Antibody side chains at the aromatic face of CspA

A lone tryptophan lies beside a patch of phenylalanines, bordered by lysines, on the cold shock-like protein CspA. An antibody Fv was varied against this surface. All structures were computed, and every effect on binding was judged from a model's assessment of the interface rather than measured.

Target sequence: MASGIVKWFNDAKGFGFIKPDDGEEELFAHFSAIQMSGFKTLKEGQRVVFEIVQGPKGKQATNIQDANQ

Starting antibody: VH: EVQLVESGGGLVQPGGSLRLSCAASGFTFSDNEMNWVRQAPGKGLEWVGEINPKDLGYTTHYAESVKGRFTISRDDSKNSLYLQMNSLKTEDTAVYYCARLVPEIALIFLGLTTEQPWGQGTTVTVSS VL: DIVMTQTPLSLSVTPGQPASISCKSSQSGNEKYFALFINWVLQKPGQSPQRLIYEASNRDSGVPDRFSGSGSGTDFTLKISRVEAEDVGVYYCMQNETPTTFGQGTKLEIK

This is the structural model for those sequences.
């Protein structure tokens, strides 16, 4: 389980990027990987926890949750 | 294999109403934002509006030229997109296309086909 | 709204000669990620639009390598290294950040 900060998220298109705390490259984050009911979105500066997986265009975050839950 | 088929176009008087439909197949319709784009005779492409999927709150956005007159809706159980056009004007005369205009990076992460074809369009003529 | 401005609006090209189309946006949204949303679309006579370039510089499947896209920030360019008769039509740049907007179109003809 990794943690990091949302760098940018486009609400209209449902994707963005997360900077992991360990200084790794930014991770792609898609709204379908967000673990919440209802409206799935992230906000710039939001602290999150997630798993890192290798995707076809690079590393991405999955099982994304708000760190304050 | 991705197909978008528009229907419901026709001749209508100014002030009238018309409802367009778009049948989608070959991709997971419910995960995708969908768009309406129109093209007046001899003119360029003009975005009309969009509707987001359920997980993004079904939010809609419209071009200023159609706000308050047009309403986009969807029925995910039928893989269908709709455009309700009210208070039609002669300036609304166009071929109307539905389109999946999703950035490529998002499609690849979903493991989905990256085909983004346009349909053949349906023609709306607003004339006395 | 992001306004996409194309120049020129019309090109008449001898077969085998190069063509270049410029597209400028009024703003970039997020400057770091805006190119992800830049597409070039071709509409051949009597046909529906078809995508040529996505993410500013990536050719769609089946697009000949004589087509290339480039640019960053607010300035984007589509180049055709050697125009062929089948390249006739109207070329649109577009951005599909929110809301989606199209350039005015550039009509390419063979002279």
């Amino acid at each position: 389980m990794a943690s990091g900060i949302v760098k940018w998220f486009n609400d209209a298109k449902g994707f963005g990027f997360i900077k992991p705390d360990d200084g790794e490259e930014e991770l792609f984050a898609h709204f379908s990987a967000i673990q919440m009911s209802g409206f799935k979105t992230l906000k710039e500066g939001q602290r999150v926890v997630f798993e890192i997986v290798q995707g076809p265009k690079g590393k991405q975050a999955t099982n994304i949750q708000d760190a304050n839950q | 294999e991705v197909q978008l088929v528009e229907s419901g176009g026709g001749l209508v008087q100014p002030g009238g109403s018309l409802r367009l439909s778009c049948a989608a197949s070959g991709f997971t319709f419910s995960d995708n934002e969908m768009n309406w784009v129109r093209q007046a005779p001899g003119k360029g492409l003009e975005w009309v509006g969009e509707i987001n999927p359920k997980d993004l709150g079904y939010t809609t956005h419209y071009a200023e030229s159609v706000k308050g007159r047009f309403t986009i809706s969807r029925d995910d159980s039928k893989n269908s997109l709709y455009l309700q056009m009210n208070s039609l004007k002669t300036e609304d005369t166009a071929v109307y296309y539905c389109a999946r205009l999703v950035p490529e990076i998002a499609l690849i992460f979903l493991g989905l086909t990256t085909e983004q074809p346009w349909g053949q369009g349906t023609t709306v003529t607003v004339s006395s | 709204d992001i306004v996409m401005t194309q120049t020129p609006l019309s090109l008449s090209v001898t077969p085998g000669q190069p063509a270049s189309i410029s597209c400028k946006s009024s703003q970039s949204g997020n400057e770091k990620y805006f190119a992800l949303f830049i597409n070039w679309v071709l509409q051949k006579p009597g046909q529906s639009p078809q995508r040529l370039i996505y993410e500013a510089s990536n050719r769609d499947s089946g697009v000949p390598d004589r087509f290339s896209g480039s640019g960053s920030g607010t300035d984007f360019t589509l180049k055709i290294s050697r125009v062929e008769a089948e390249d006739v039509g109207v070329y649109y740049c577009m951005q599909n950040e929110t809301p989606t907007t199209f350039g005015q179109g550039t009509k390419l003809e063979i002279k």

Numbering runs sequentially along each chain. Antibody residues are marked heavy-chain or light-chain; unmarked residues belong to CspA.

1. The first candidate combined heavy-chain A106V and F109Y in CDR-H3, where the alanine touched F15 and the phenylalanine touched F28. Predicted binding was stronger, and this became the working design. Valine kept F15, while tyrosine reached beyond F28 to K57, G58 and Q60. That wider reach may have outweighed the loss of heavy-chain D55's contacts with K40, although neither substitution was tested alone.

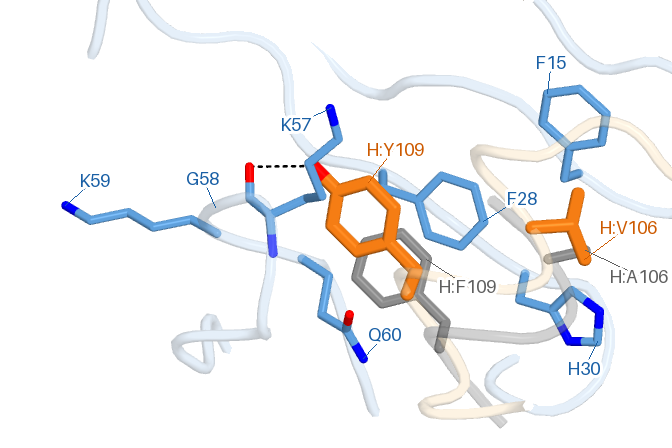
Heavy-chain A106V and F109Y near F15, F28, K57 and Q60, with old side chains gray, new ones orange and target residues blue. Each close-up shows one of several predicted models, with close polar atoms joined by dashes; the text follows the consensus of the predictions, so the two can differ.

2. Heavy-chain E104N removed a CDR-H3 charge that had no stable partner on CspA. Predicted binding was essentially unchanged, and the working design stood. Asparagine found no partner either, probably explaining the indifference.

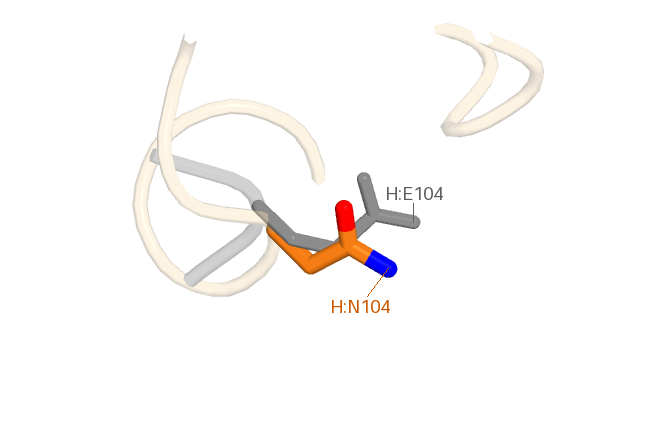
Heavy-chain E104N, with no target residue near enough to draw.

3. Heavy-chain P103Y and Y109W were joined by light-chain L36V. Proline had rested on F15, tyrosine on F28, K57, G58 and Q60, and leucine on F17. The candidate was set aside with weaker predicted binding. The new tyrosine added a hydrogen bond to K13, but tryptophan lost K57 and G58, and valine traded F17 for F15. The larger rings may have fitted less well.

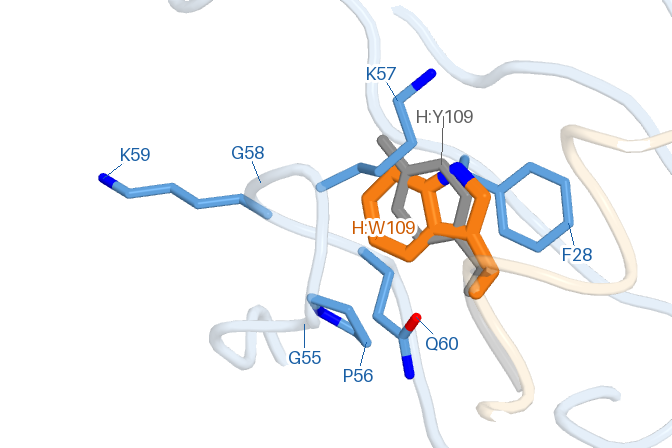
Heavy-chain Y109W beside F28 and the stretch from G55 to Q60.

4. Light-chain N96S shortened a CDR-L3 residue whose backbone hydrogen-bonded to K13. Predicted binding stayed level, so asparagine was retained. Serine made the same bond, as might be expected of a main-chain interaction.

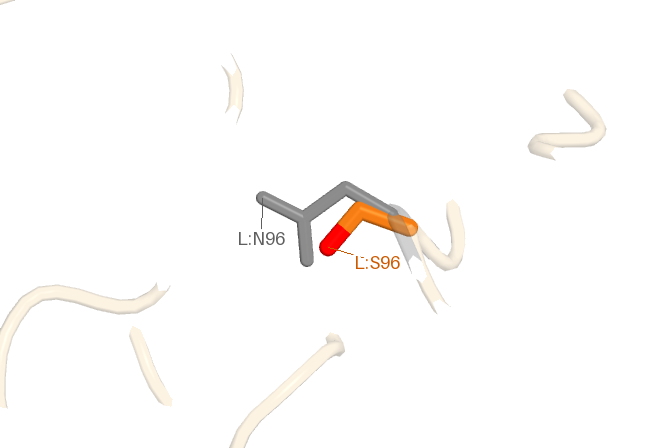
Light-chain N96S, with no target residue within drawing distance.

5. Heavy-chain I108E placed an acid where isoleucine had lain against K57. Predicted binding became much stronger, and the substitution entered the working design. Glutamate preserved the packing and added a salt bridge, while the backbone of heavy-chain Y109 gained a hydrogen bond to Q60. Lysine has a hydrocarbon stem and a charged tip, and glutamate probably succeeded by engaging both.

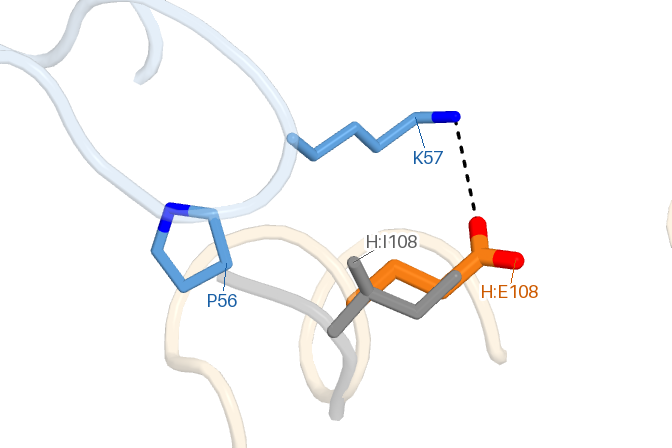
Heavy-chain I108E beside P56 and K57.

6. Heavy-chain E108I and Y109L replaced the K57 salt-bridge partner and the ring spanning F17, F28, K57 and G58; light-chain A35K altered a position without lasting contacts. Much weaker predicted binding ruled the candidate out. Isoleucine touched P56 and K57, leucine reached only F28, and lysine found no partner. Losing both the charge pair and the broad ring was the likely cost.

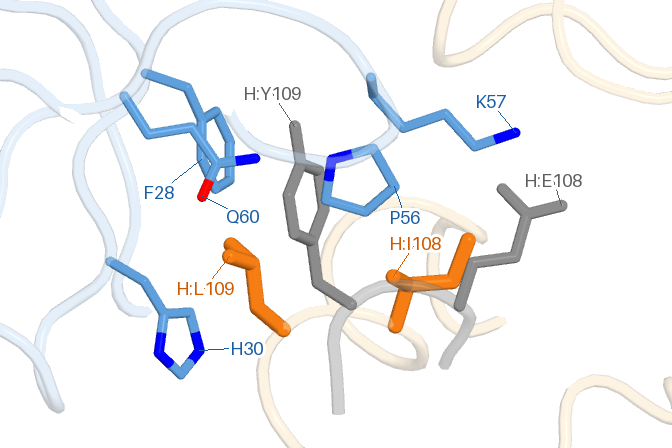
Heavy-chain E108I and Y109L near F28, P56 and K57, with the old binder overlaid on the new pose.

7. Heavy-chain N52M changed a residue that grazed A12, and light-chain E97S changed one whose backbone bonded to N10. The pair made little difference to predicted binding and was not kept. Methionine only brushed A12 and K13, and serine N10 and K13, suggesting that the lost bond was dispensable or offset by packing gained elsewhere.

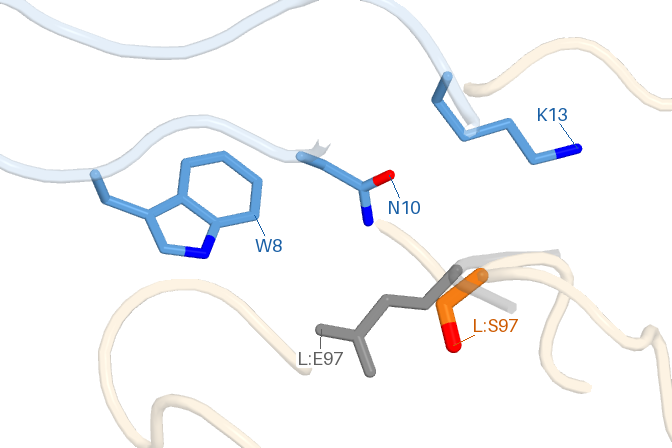
Light-chain E97S near W8, N10 and K13.

8. Heavy-chain N52M, at the edge of A12, was next combined with light-chain K32E and N96I. The lysine had paired with E26, and the light-chain asparagine's backbone with K13. Predicted binding was about the same, leaving the working design in place. Methionine still skimmed A12, and isoleucine kept the backbone bond. Glutamate sat near the like-charged E26 but formed a salt bridge with K7, which may have compensated.

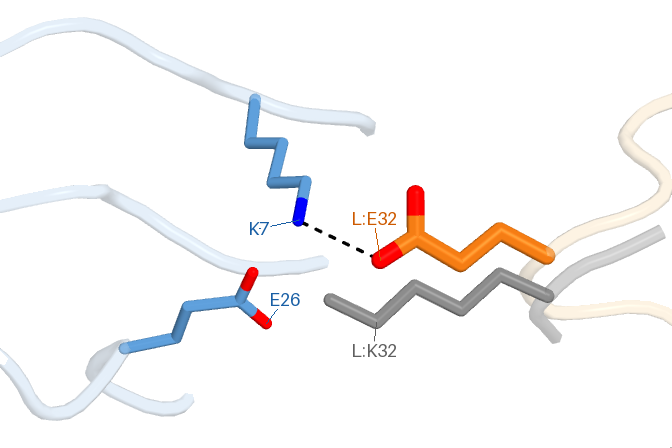
Light-chain K32E with K7 and E26.

9. Heavy-chain E33Q neutralized a salt-bridge partner of K13, while heavy-chain L110S shortened a side chain lying against F28 and H30. Predicted binding weakened, and both were discarded. Glutamine hydrogen-bonded to K13 and the A12 backbone, whereas serine scarcely reached P56. The lost charge pair, the lost hydrophobic cover, or both could have been responsible.

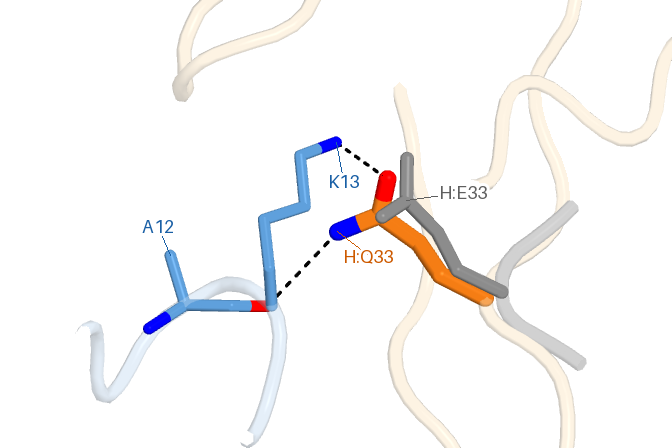
Heavy-chain E33Q beside A12 and K13.

10. Heavy-chain Y109A removed the ring contacting F17, F28, K57 and G58, and heavy-chain G111M enlarged a residue grazing P56. This candidate was far weaker in predicted binding and went no further. Alanine retained only F28, and methionine made no steady contact. The missing ring offered one explanation, although the loop may also have needed glycine's flexibility.

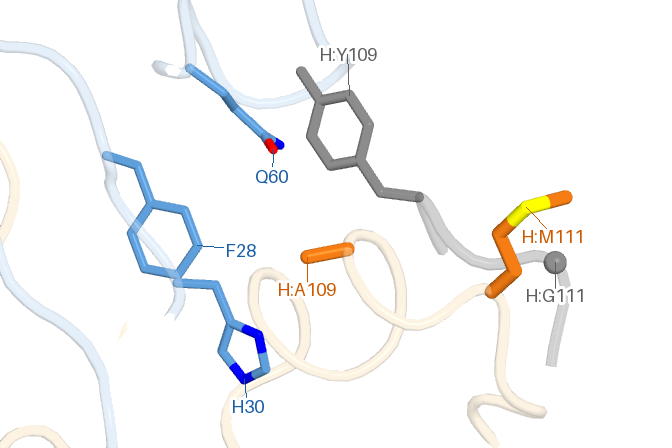
Heavy-chain Y109A and G111M with F28, H30 and Q60, the old binder superimposed on the new pose.

11. Heavy-chain N52L and E104N accompanied light-chain L36I. The original residues had, respectively, brushed A12, made no stable contact and brushed F17. Predicted binding strengthened, and all three were carried forward. The heavy-chain replacements remained peripheral, but isoleucine settled against F15 and F17, and neighboring light-chain F37 gained contact with K13. Better packing on the aromatic patch was the plausible cause, though no candidate isolated it.

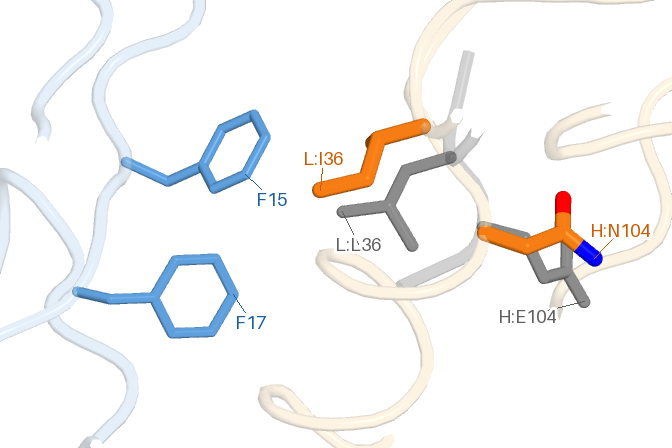
Light-chain L36I and heavy-chain E104N, shown with F15 and F17.

12. Heavy-chain V106W and E108W came with light-chain F37N. Valine had touched F15 and F28, glutamate had paired with K57, and phenylalanine had nestled among W8, N10, K13 and F15. The result was much weaker predicted binding, and none was adopted. Heavy-chain W106 reached K13, F15, H30 and F31, but heavy-chain W108 met K57 without a salt bridge, and the asparagine held no steady contact. Added bulk apparently could not replace those interactions.

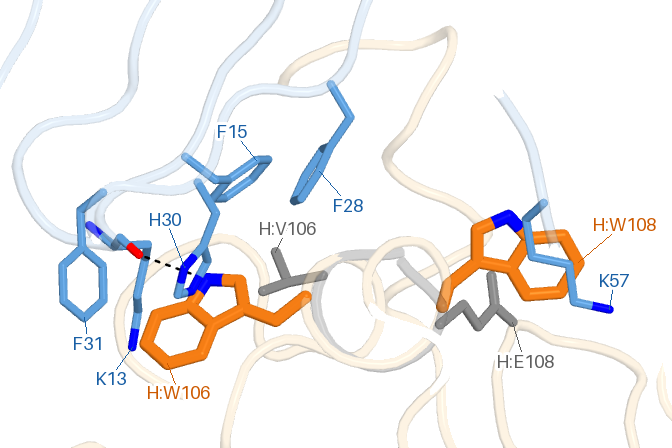
Heavy-chain V106W and E108W among K13, F15, H30, F31 and K57.

13. Heavy-chain I105W enlarged a residue touching K57, while light-chain F37Y added a hydroxyl to the ring among W8, N10, K13 and F15. Predicted binding was weaker, so the working design stood. Tryptophan added W8, F15 and F17. Tyrosine kept F15 and hydrogen-bonded to N10 but lost W8 and K13. The hydroxyl may have displaced the ring, or the tryptophan may have crowded it.

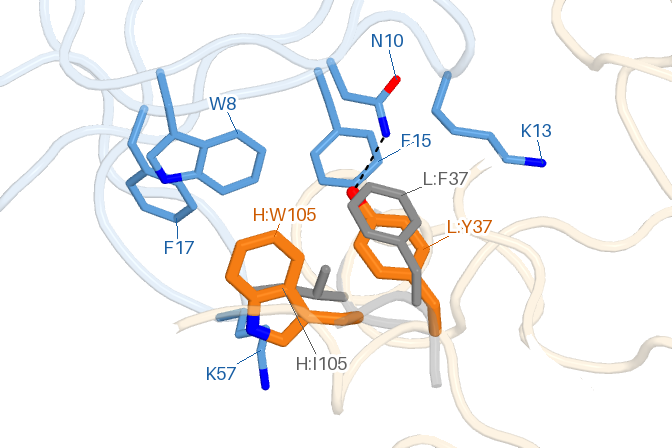
Heavy-chain I105W and light-chain F37Y near W8, N10, F15, F17 and K57.

14. Heavy-chain V106L lengthened the side chain on F15 and F28; light-chain Y33A removed a ring that touched W8 and F17 and hydrogen-bonded to E26. Predicted binding held roughly steady, and neither was retained. Leucine kept both partners, while alanine hardly reached W8. The contacts did not readily explain this tolerance, although gains by heavy-chain Y109 and L110 may have helped.

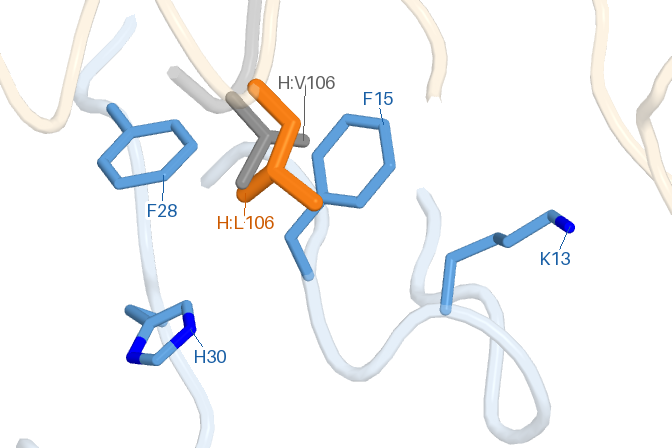
Heavy-chain V106L beside K13, F15, F28 and H30.

15. Heavy-chain E108Y replaced the acid paired with K57, light-chain N30M a residue against W8, and light-chain F37Y the ring among W8, N10, K13 and F15. Predicted binding came out weaker, and the candidate was dropped. Methionine kept W8, and heavy-chain Y108 touched K57 without pairing charges. Light-chain Y37 again bonded to N10 while losing W8 and K13. Either tyrosine could have accounted for the decline.

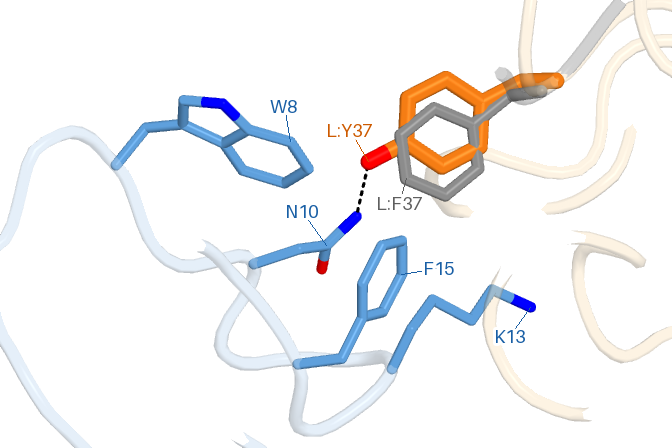
Light-chain F37Y with W8, N10, K13 and F15.

The best design overall was candidate 11, with much stronger predicted binding than the start and a confidently modelled interface. It carried heavy-chain N52L, E104N, A106V, I108E and F109Y, together with light-chain L36I.

Final antibody: VH: EVQLVESGGGLVQPGGSLRLSCAASGFTFSDNEMNWVRQAPGKGLEWVGEILPKDLGYTTHYAESVKGRFTISRDDSKNSLYLQMNSLKTEDTAVYYCARLVPNIVLEYLGLTTEQPWGQGTTVTVSS VL: DIVMTQTPLSLSVTPGQPASISCKSSQSGNEKYFAIFINWVLQKPGQSPQRLIYEASNRDSGVPDRFSGSGSGTDFTLKISRVEAEDVGVYYCMQNETPTTFGQGTKLEIK

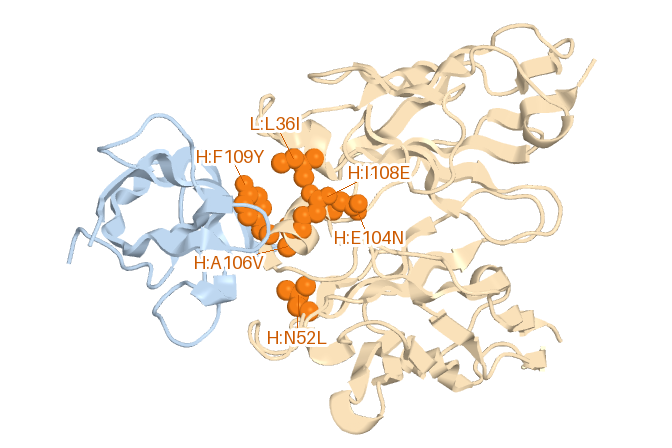
The final complex, with CspA pale blue, the antibody pale orange and side chains differing from the start as orange spheres.

The predictions favored hydrophobic cover for CspA's aromatic patch and acids for its flanking lysines. The clearest preference was glutamate at heavy-chain 108, opposite K57; heavy-chain E33 and E50 similarly paired with K13. Evidence from combined substitutions supported tyrosine at heavy-chain 109 across F28 and the K57 region, phenylalanine at light-chain 37 against W8 and F15, and medium-sized aliphatic side chains at light-chain 36 and heavy-chain 106 and 110. Heavy-chain 52 and 104 and light-chain 96 tolerated change.

The predictions disfavored combinations that removed the acid at heavy-chain 33 or 108, replaced heavy-chain Y109 or light-chain F37 even with another aromatic residue, or introduced tryptophan into CDR-H3, even where it reached more of the target.